A binder at this site faces a mixed chemical problem: the target presents greasy side chains on both strands and helices, interspersed with polar and acidic groups that are costly to bury without a partner. The target is a bacterial transcription factor zinc-finger domain-containing protein, and the binder is a nanobody.

Target sequence: MECPVCKEPMIILELDEVEIDYCAQCSGIWLDSGELELLLGEAGESLALEKAEVGEKSLRCPICMRKMKKVYMGSEKVLIDSCPAGHGLWFDEGELHQVILAASGPESRIASLLKSMFEDLEKK

Starting nanobody: QLQLVESGGGLVQAGGSMRLSCAASGSISGLLMGWHRQAPGKQRELVAAILGVFTYYDDSVKGRFTISRDNTKNTVYLQMNSLKVEDTAVYYCARIVYSGGYYDYWGQGTQVTVSS

Here is the predicted structure of the unmutated complex.
């Protein structure tokens, strides 16, 4: 699978049954449909999506090549890309961490587990 | 700019265990870090990688090797169990980055020799 931004092959990384595709060039992350829910568990059940009217820089889905849509995710309104065919979600550098932190809070088990993974993105 | 120094290699009997360490000169938080190995006459291959709690393992080591990190010590570890003669190689720690081409930042390597 190629990065929607860089067009370079991505690396598949795993935590239990959850797989992410990570771009080693731009630090973006692709999650297949359902992977975010597996990662977040119950915290992800309240995660809202809203269409964003920001609009331009269209990325294409790395699976179907259709133009992706910008959506806001969660209470922090993190701007991400969503495949219109429902194949998955694209997160720019740091965006997955923002979603996880907002959905789970800083003291939650999942946020604590992933804290070190994204710590440098907050400070640097 | 990031400097990486591997240690912990040496001679071990088949079936034994060994832990490799990779000390980084700076923070490894948020970085994709990995271990590669190169056996004599073979190409360098990715053995394991870690980004936070997400990991990758080559099929040849899955279930036997464990990659881990300690961000307070800026150190990546490779715990190698049930070692086989086929695991004999120079092991390299790397920050895995693609920049216009394929460049990983590498350490000097540490020799692991598994005797029968």
């Amino acid at each position: 699978m190629e990065c929607p931004v860089c067009k370079e092959p991505m690396i598949i990384l795993e935590l239990d049954e959850v797989e992410i595709d990570y771009c080693a060039q731009c630090s973006g992350i692709w999650l297949d449909s359902g992977e975010l829910e597996l990662l977040l568990g119950e915290a992800g059940e309240s995660l809202a999506l809203e269409k964003a009217e920001v609009g331009e820089k269209s990325l294409r889905c790395p699976i179907c090549m259709r133009k992706m849509k910008k959506v806001y995710m969660g209470s922090e309104k993190v701007l991400i890309d969503s495949c219109p065919a429902g194949h998955g979600l694209w997160f720019d550098e740091g965006e997955l961490h923002q979603v996880i932190l907002a959905a789970s809070g800083p003291e939650s088990r999942i946020a604590s587990l992933l804290k070190s993974m994204f710590e440098d993105l907050e400070k640097k | 700019q990031l400097q990486l120094v591997e240690s912990g290699g040496g001679l071990v009997q088949a079936g034994g265990s060994m832990r490799l360490s990779c000390a980084a000169s700076g923070s490894i938080s948020g970085l994709l870090m990995g271990w590669h190995r190169q056996a004599p006459g073979k190409q360098r291959e990715l053995v394991a990688a870690i980004l936070g709690v997400f990991t990758y393992y080559d099929d040849s080591v899955k279930g036997r090797f464990t990659i881990s990190r300690d961000n307070t010590k800026n150190t990546v570890y490779l715990q190698m169990n049930s070692l086989k003669v086929e695991d004999t190689a120079v092991y390299y720690c790397a920050r895995i980055v693609y920049s216009g081409g394929y460049y990983d930042y590498w350490g000097q390597g540490t020799q692991v020799t598994v005797s029968s």

All structures and binding effects here are computed, and none is measured. Numbering runs sequentially along each chain and follows no antibody scheme. Every mutation is in the binder, and each mutant is made from, and compared with, the baseline: the best design so far.

## Mutant 1: positions 55 and 56

What do T55->K and Y56->I do to the strength of the complex? They are predicted to weaken it greatly. In CDR2, T55 makes a backbone-to-backbone hydrogen bond with target E14, while Y56 grazes target I12 and L13. The mutant cannot be placed reliably, and neither mutation can be blamed alone.

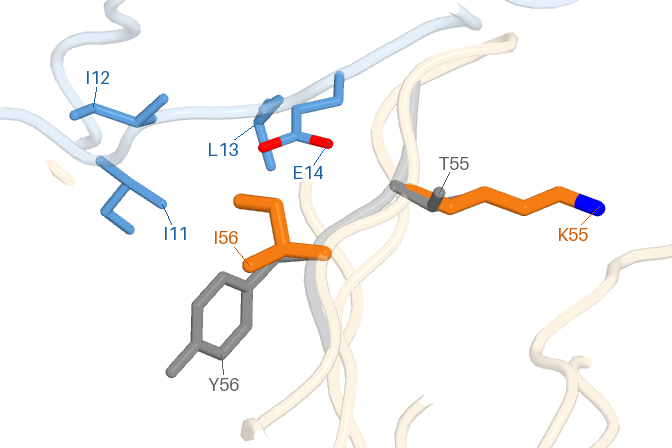
T55->K and Y56->I are overlaid on the baseline pose near target I12, L13 and E14, with old side chains gray, new ones orange and target residues blue. Only one of the repeated predictions is pictured each time, with dashes for its possible hydrogen bonds; only those that persist from model to model count as bonds in the text.

## Mutant 2: positions 53 and 54

Is V53->I with F54->I an upgrade? No, a large predicted downgrade. V53 rests against target L15, L113 and L114, and F54 nestles among target L13, E14, L15, I20, L39 and M117. No dependable pose remains. Both replacements are hydrophobic, so shape probably matters here too.

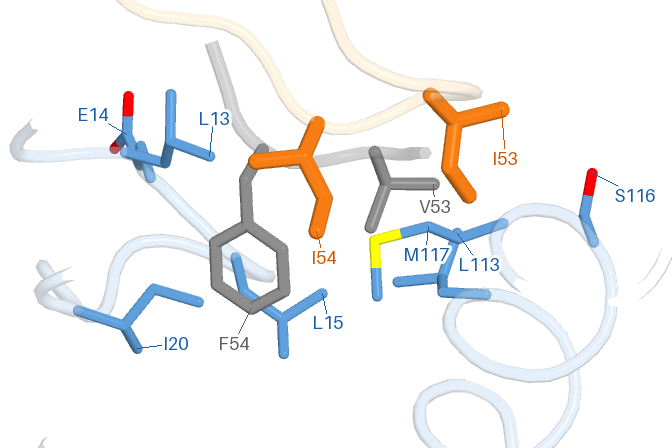
V53->I and F54->I are shown with target L13, L15, I20, L113 and M117.

## Mutant 3: position 32

Can the L32->D mutant out-bind the baseline? No, it is predicted to fall far short. L32, in CDR1, lies against target L13 and Y22, whereas the aspartate mutant finds no convincing placement. Burying a charge against those side chains is the likely cost.

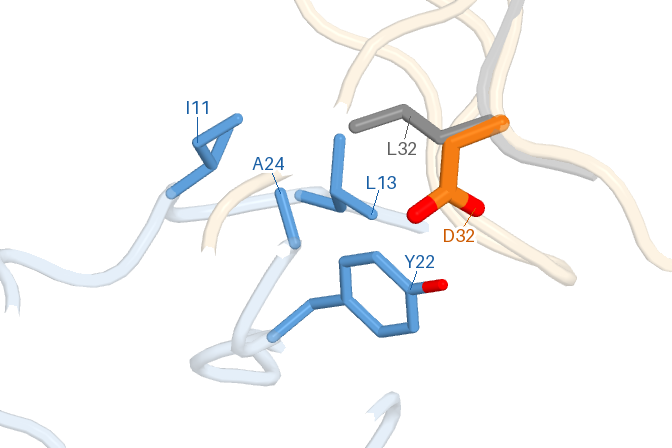
L32->D is overlaid on the baseline pose beside target L13 and Y22.

## Mutant 4: position 100

If we swap in G100->R, does the binder hold the target any differently? Yes, it loses much of its predicted hold. G100, in CDR3, only brushes target Q25, and with arginine the pose becomes uncertain. So light a contact does not explain the loss, though the loop may need glycine's flexibility.

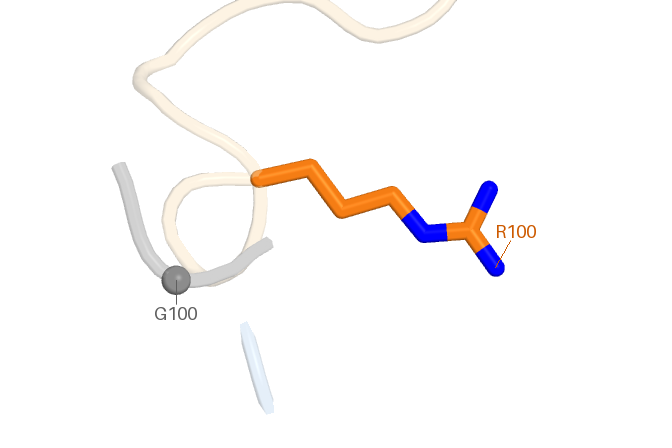
G100->R is overlaid on the baseline pose, with no target residue near enough to draw.

## Mutant 5: positions 54, 96 and 98

What do F54->L, I96->F and Y98->F do to the complex? They sharply weaken its predicted binding. F54 occupies its hydrophobic cluster, I96 skims target I11 and A24, and Y98 leans on target A24. The mutant has no trustworthy pose. Losing the F54 ring is a plausible cause, but the three effects cannot be separated.

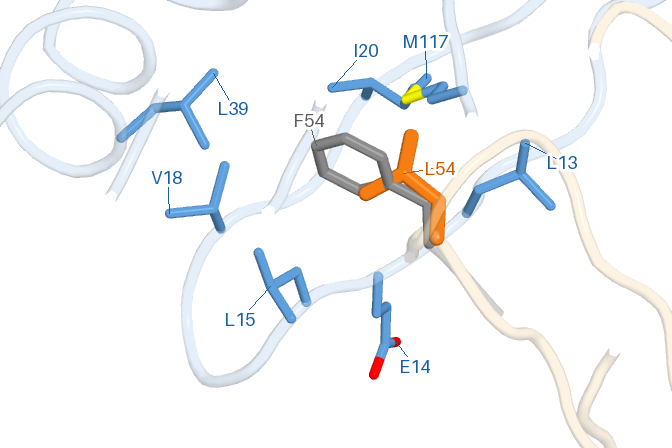
F54->L is overlaid on the baseline pose among target L13, L15, I20 and M117.

## Mutant 6: position 98

Is Y98->G an upgrade? Yes, a predicted upgrade. Tyrosine presses on target A24, while glycine only lightly meets target A24 and Q25. Less contact does not itself explain a gain; perhaps CDR3 settles more comfortably without the ring. Y98->G is carried into the baseline.

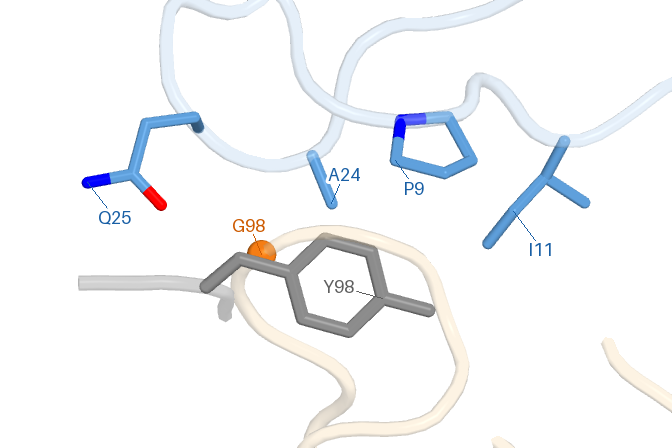
Y98->G is shown beside target A24 and Q25.

## Mutant 7: position 52

Can the G52->L mutant out-bind the baseline? No, its computed binding falls far short. G52 sits in glancing contact with target S116 and M117, and with leucine no reliable pose emerges. The added bulk may be hard to accommodate with the surrounding loops as they stand.

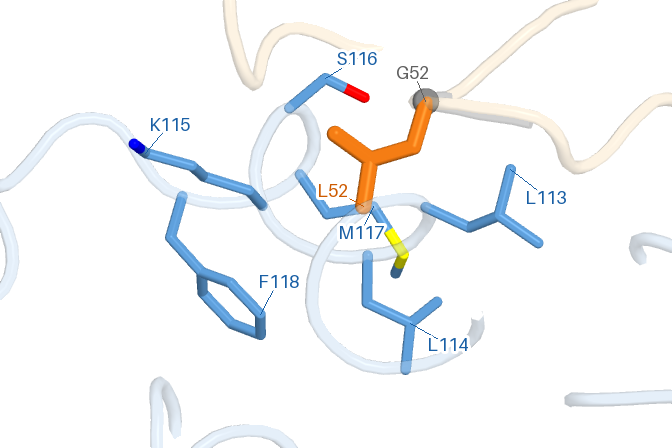
G52->L is overlaid on the baseline pose near target L114, S116, M117 and F118.

## Mutant 8: positions 30, 52 and 57

With G30->I, G52->L and Y57->R, does the binder hold on any differently? Yes, its modelled hold is far poorer. G30 shares a backbone hydrogen bond with target S116, G52 grazes target S116 and M117, and Y57 has no lasting contact. The mutant's placement is uncertain, so these companions do not rescue G52->L.

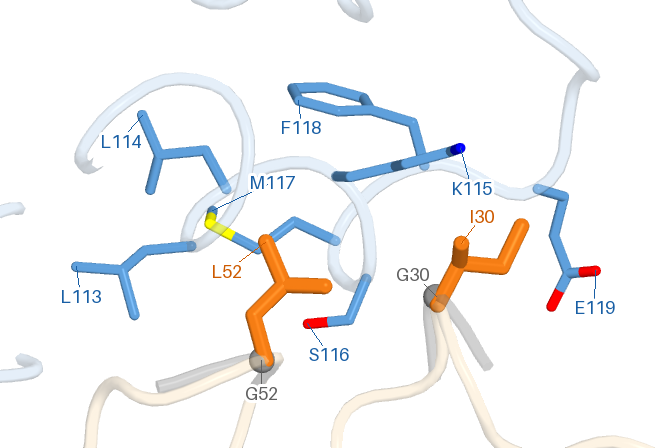
G30->I and G52->L are overlaid on the baseline pose near target S116, M117 and F118.

## Mutant 9: positions 29 and 54

What do S29->H and F54->V do to the strength of the complex? They weaken it greatly in the prediction. In this baseline, S29 hydrogen-bonds to the backbone of target S116, and F54 contacts target L13, E14, L15, I20, L114 and M117. The mutant lacks a credible pose. Valine may be too short to bridge strand and helix, although losing the serine could also contribute.

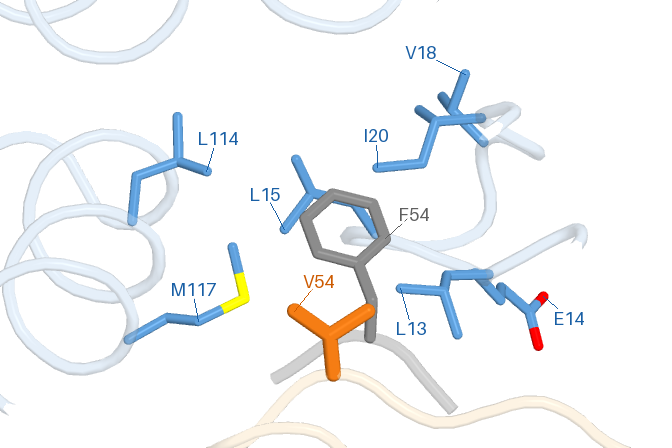
F54->V is shown among target L13, L15, I20, L114 and M117.

## Mutant 10: position 55

Is T55->G an upgrade? No, a steep predicted downgrade. The backbone hydrogen bond to target E14 survives, so that contact does not explain the loss. Threonine branches at its beta carbon and favors an extended backbone, and glycine probably leaves this segment too floppy.

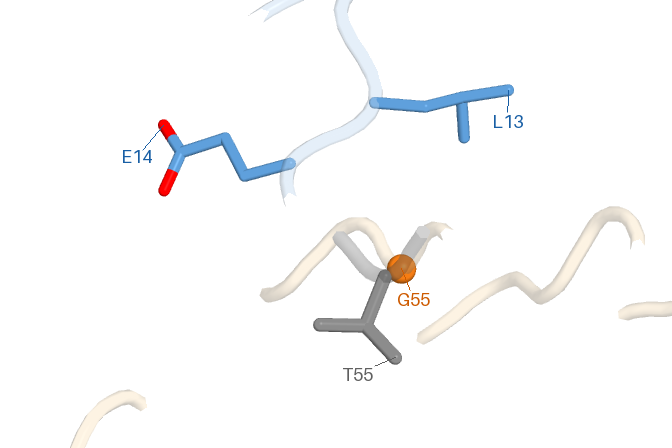
T55->G is shown beside target L13 and E14.

## Mutant 11: positions 29 and 30

Can a mutant with S29->I and G30->I out-bind the baseline? No, it is predicted to fall short. Both original residues hydrogen-bond to the backbone of target S116. Instead, I29 now rests on target D120 and I30 on target L121. In this setting, the new packing apparently fails to repay the lost bonds.

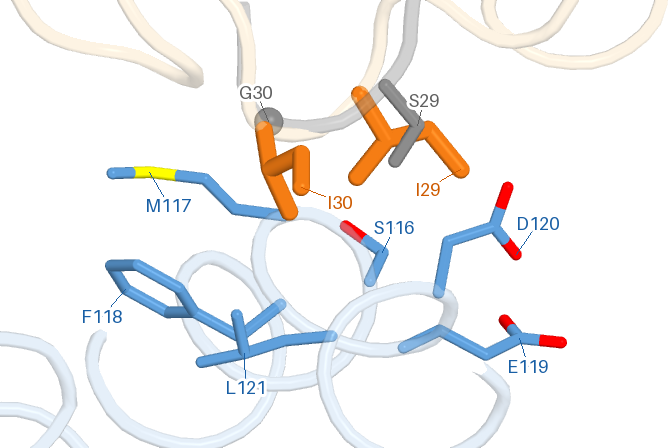
S29->I and G30->I are shown with target S116, D120 and L121.

## Mutant 12: positions 29, 52 and 56

If we swap in S29->I, G52->L and Y56->H, does the binder hold on any differently? Yes, it is predicted to hold on better. I29 trades serine's bond to target S116 for packing against target L121. Where glycine made only light contact, L52 fits against target L114, M117 and F118. H56 replaces tyrosine's faint touch with packing on target I11 and a hydrogen bond to the backbone of target I12.

The pose also shifts. V53 gains contact with target L114 and F54 with target V18, while G30 loses its bond to target S116, and L51 and F54 leave target M117. Since G52->L does poorly alone, its companions probably allow an arrangement that accommodates leucine. All three mutations join the baseline.

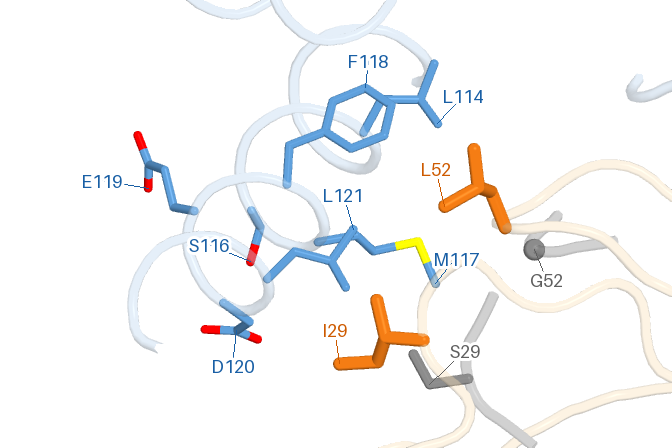
S29->I and G52->L are shown with target L114, M117, F118 and L121.

## Mutant 13: position 54

What does F54->V alone do to the complex? It is predicted to weaken it severely. The ring now contacts target L13, E14, L15, V18, I20 and L114, and valine leaves no dependable pose. This isolates position 54 and suggests that a small branched side chain cannot fill the ring's space.

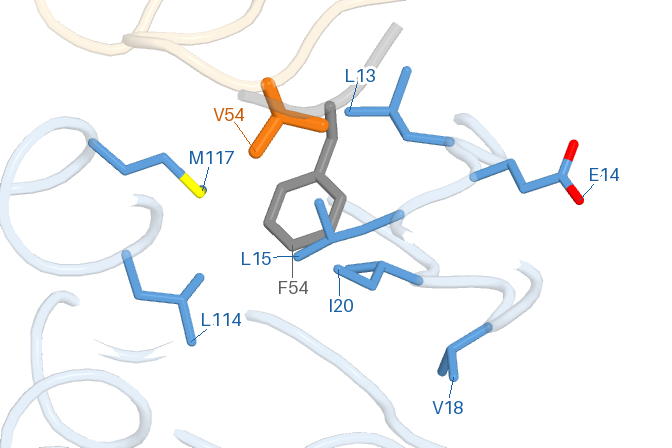
F54->V is shown among target L13, L15, V18, I20 and L114.

## Mutant 14: positions 32 and 52

Is L32->V with L52->M an upgrade? No, a major predicted downgrade. L32 covers target L13 and Y22, and L52 meets target L114, M117 and F118. The mutant cannot be placed with confidence. Valine's shorter reach, methionine's greater flexibility or both could be responsible.

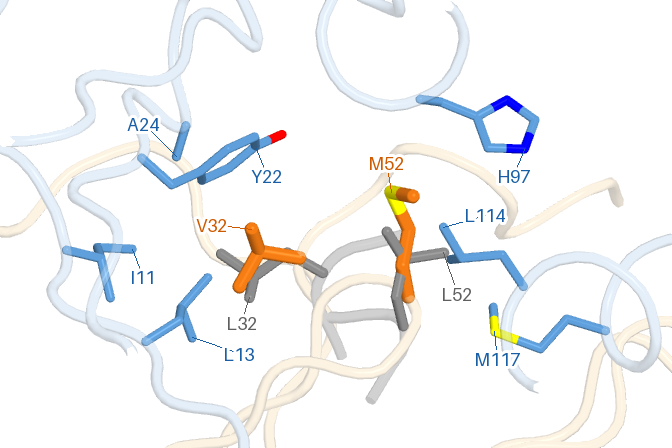
L32->V and L52->M are shown with target L13, Y22, L114 and M117.

## Mutant 15: position 55

Can the T55->V mutant out-bind the baseline? No, it roughly ties in the prediction. Valine keeps the backbone bond to target E14 and shares threonine's branched shape, which suggests that shape matters more than the hydroxyl. The baseline retains T55.

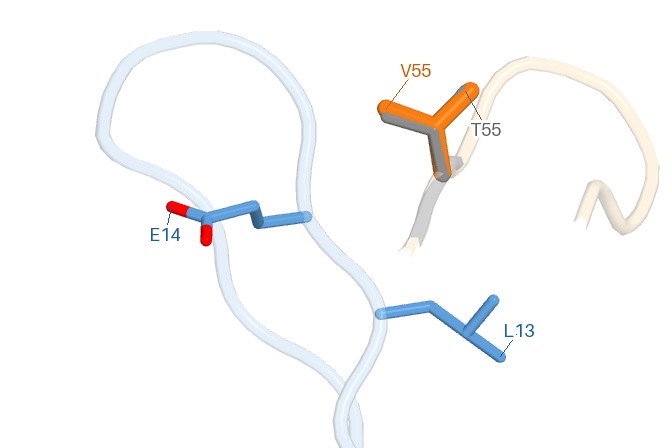
T55->V is shown beside target L13 and E14.

## Mutant 16: positions 30 and 104

With G30->I and D104->N, does the binder hold on any differently? Yes, its predicted hold improves. Position 30 just brushes target L121 before and after, and position 104 has no persistent contact either way, so contacts do not explain the gain. Unlike in mutant 11, G30 has no bond to target S116 left to lose, which may make isoleucine easier to accept. Both mutations are kept, with neither credited alone.

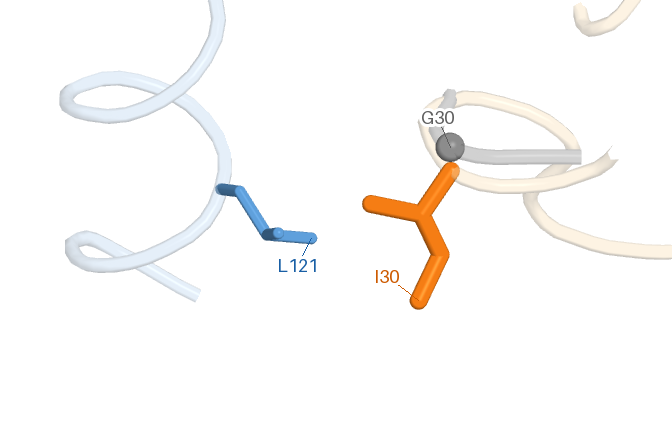
G30->I is shown beside target L121.

## What this target wants

Mutant 16 is the best design overall, with a confidently modelled interface and far better predicted binding than the start. It carries S29->I, G30->I, G52->L, Y56->H, Y98->G and D104->N.

Final nanobody: QLQLVESGGGLVQAGGSMRLSCAASGSIIILLMGWHRQAPGKQRELVAAILLVFTHYDDSVKGRFTISRDNTKNTVYLQMNSLKVEDTAVYYCARIVGSGGYYNYWGQGTQVTVSS

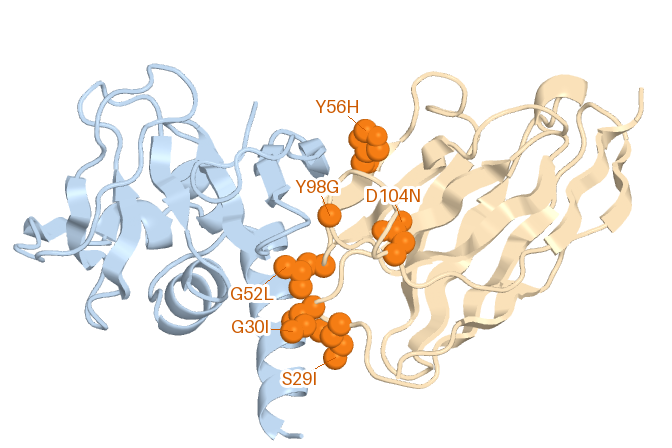
The final complex shows the target in pale blue and the binder in pale orange, with side chains that differ from the start as orange spheres.

The predictions favor a closely fitted hydrophobic face on the binder. An aromatic F54 reaches from the target's strands to its helical L114, and leucines at 32 and 51 cover target L13 and Y22. The aliphatic I29, L52 and V53 engage the target's helical surface, with L52 favored only in designs that also carry I29 and H56.

Hydrogen bonds complete the modelled interface. A beta-branched residue at binder position 55 pairs with the backbone of target E14, and H56 bonds to that of target I12. In CDR3, the small G98 pairs with the backbone of target A24, and S99 bonds to target E8.

The predictions disfavor aspartate at binder position 32, smaller aliphatic residues at 54, glycine at 55 and arginine at 100. Even conservative hydrophobic swaps, such as L32->V together with L52->M, can cost much of the predicted binding.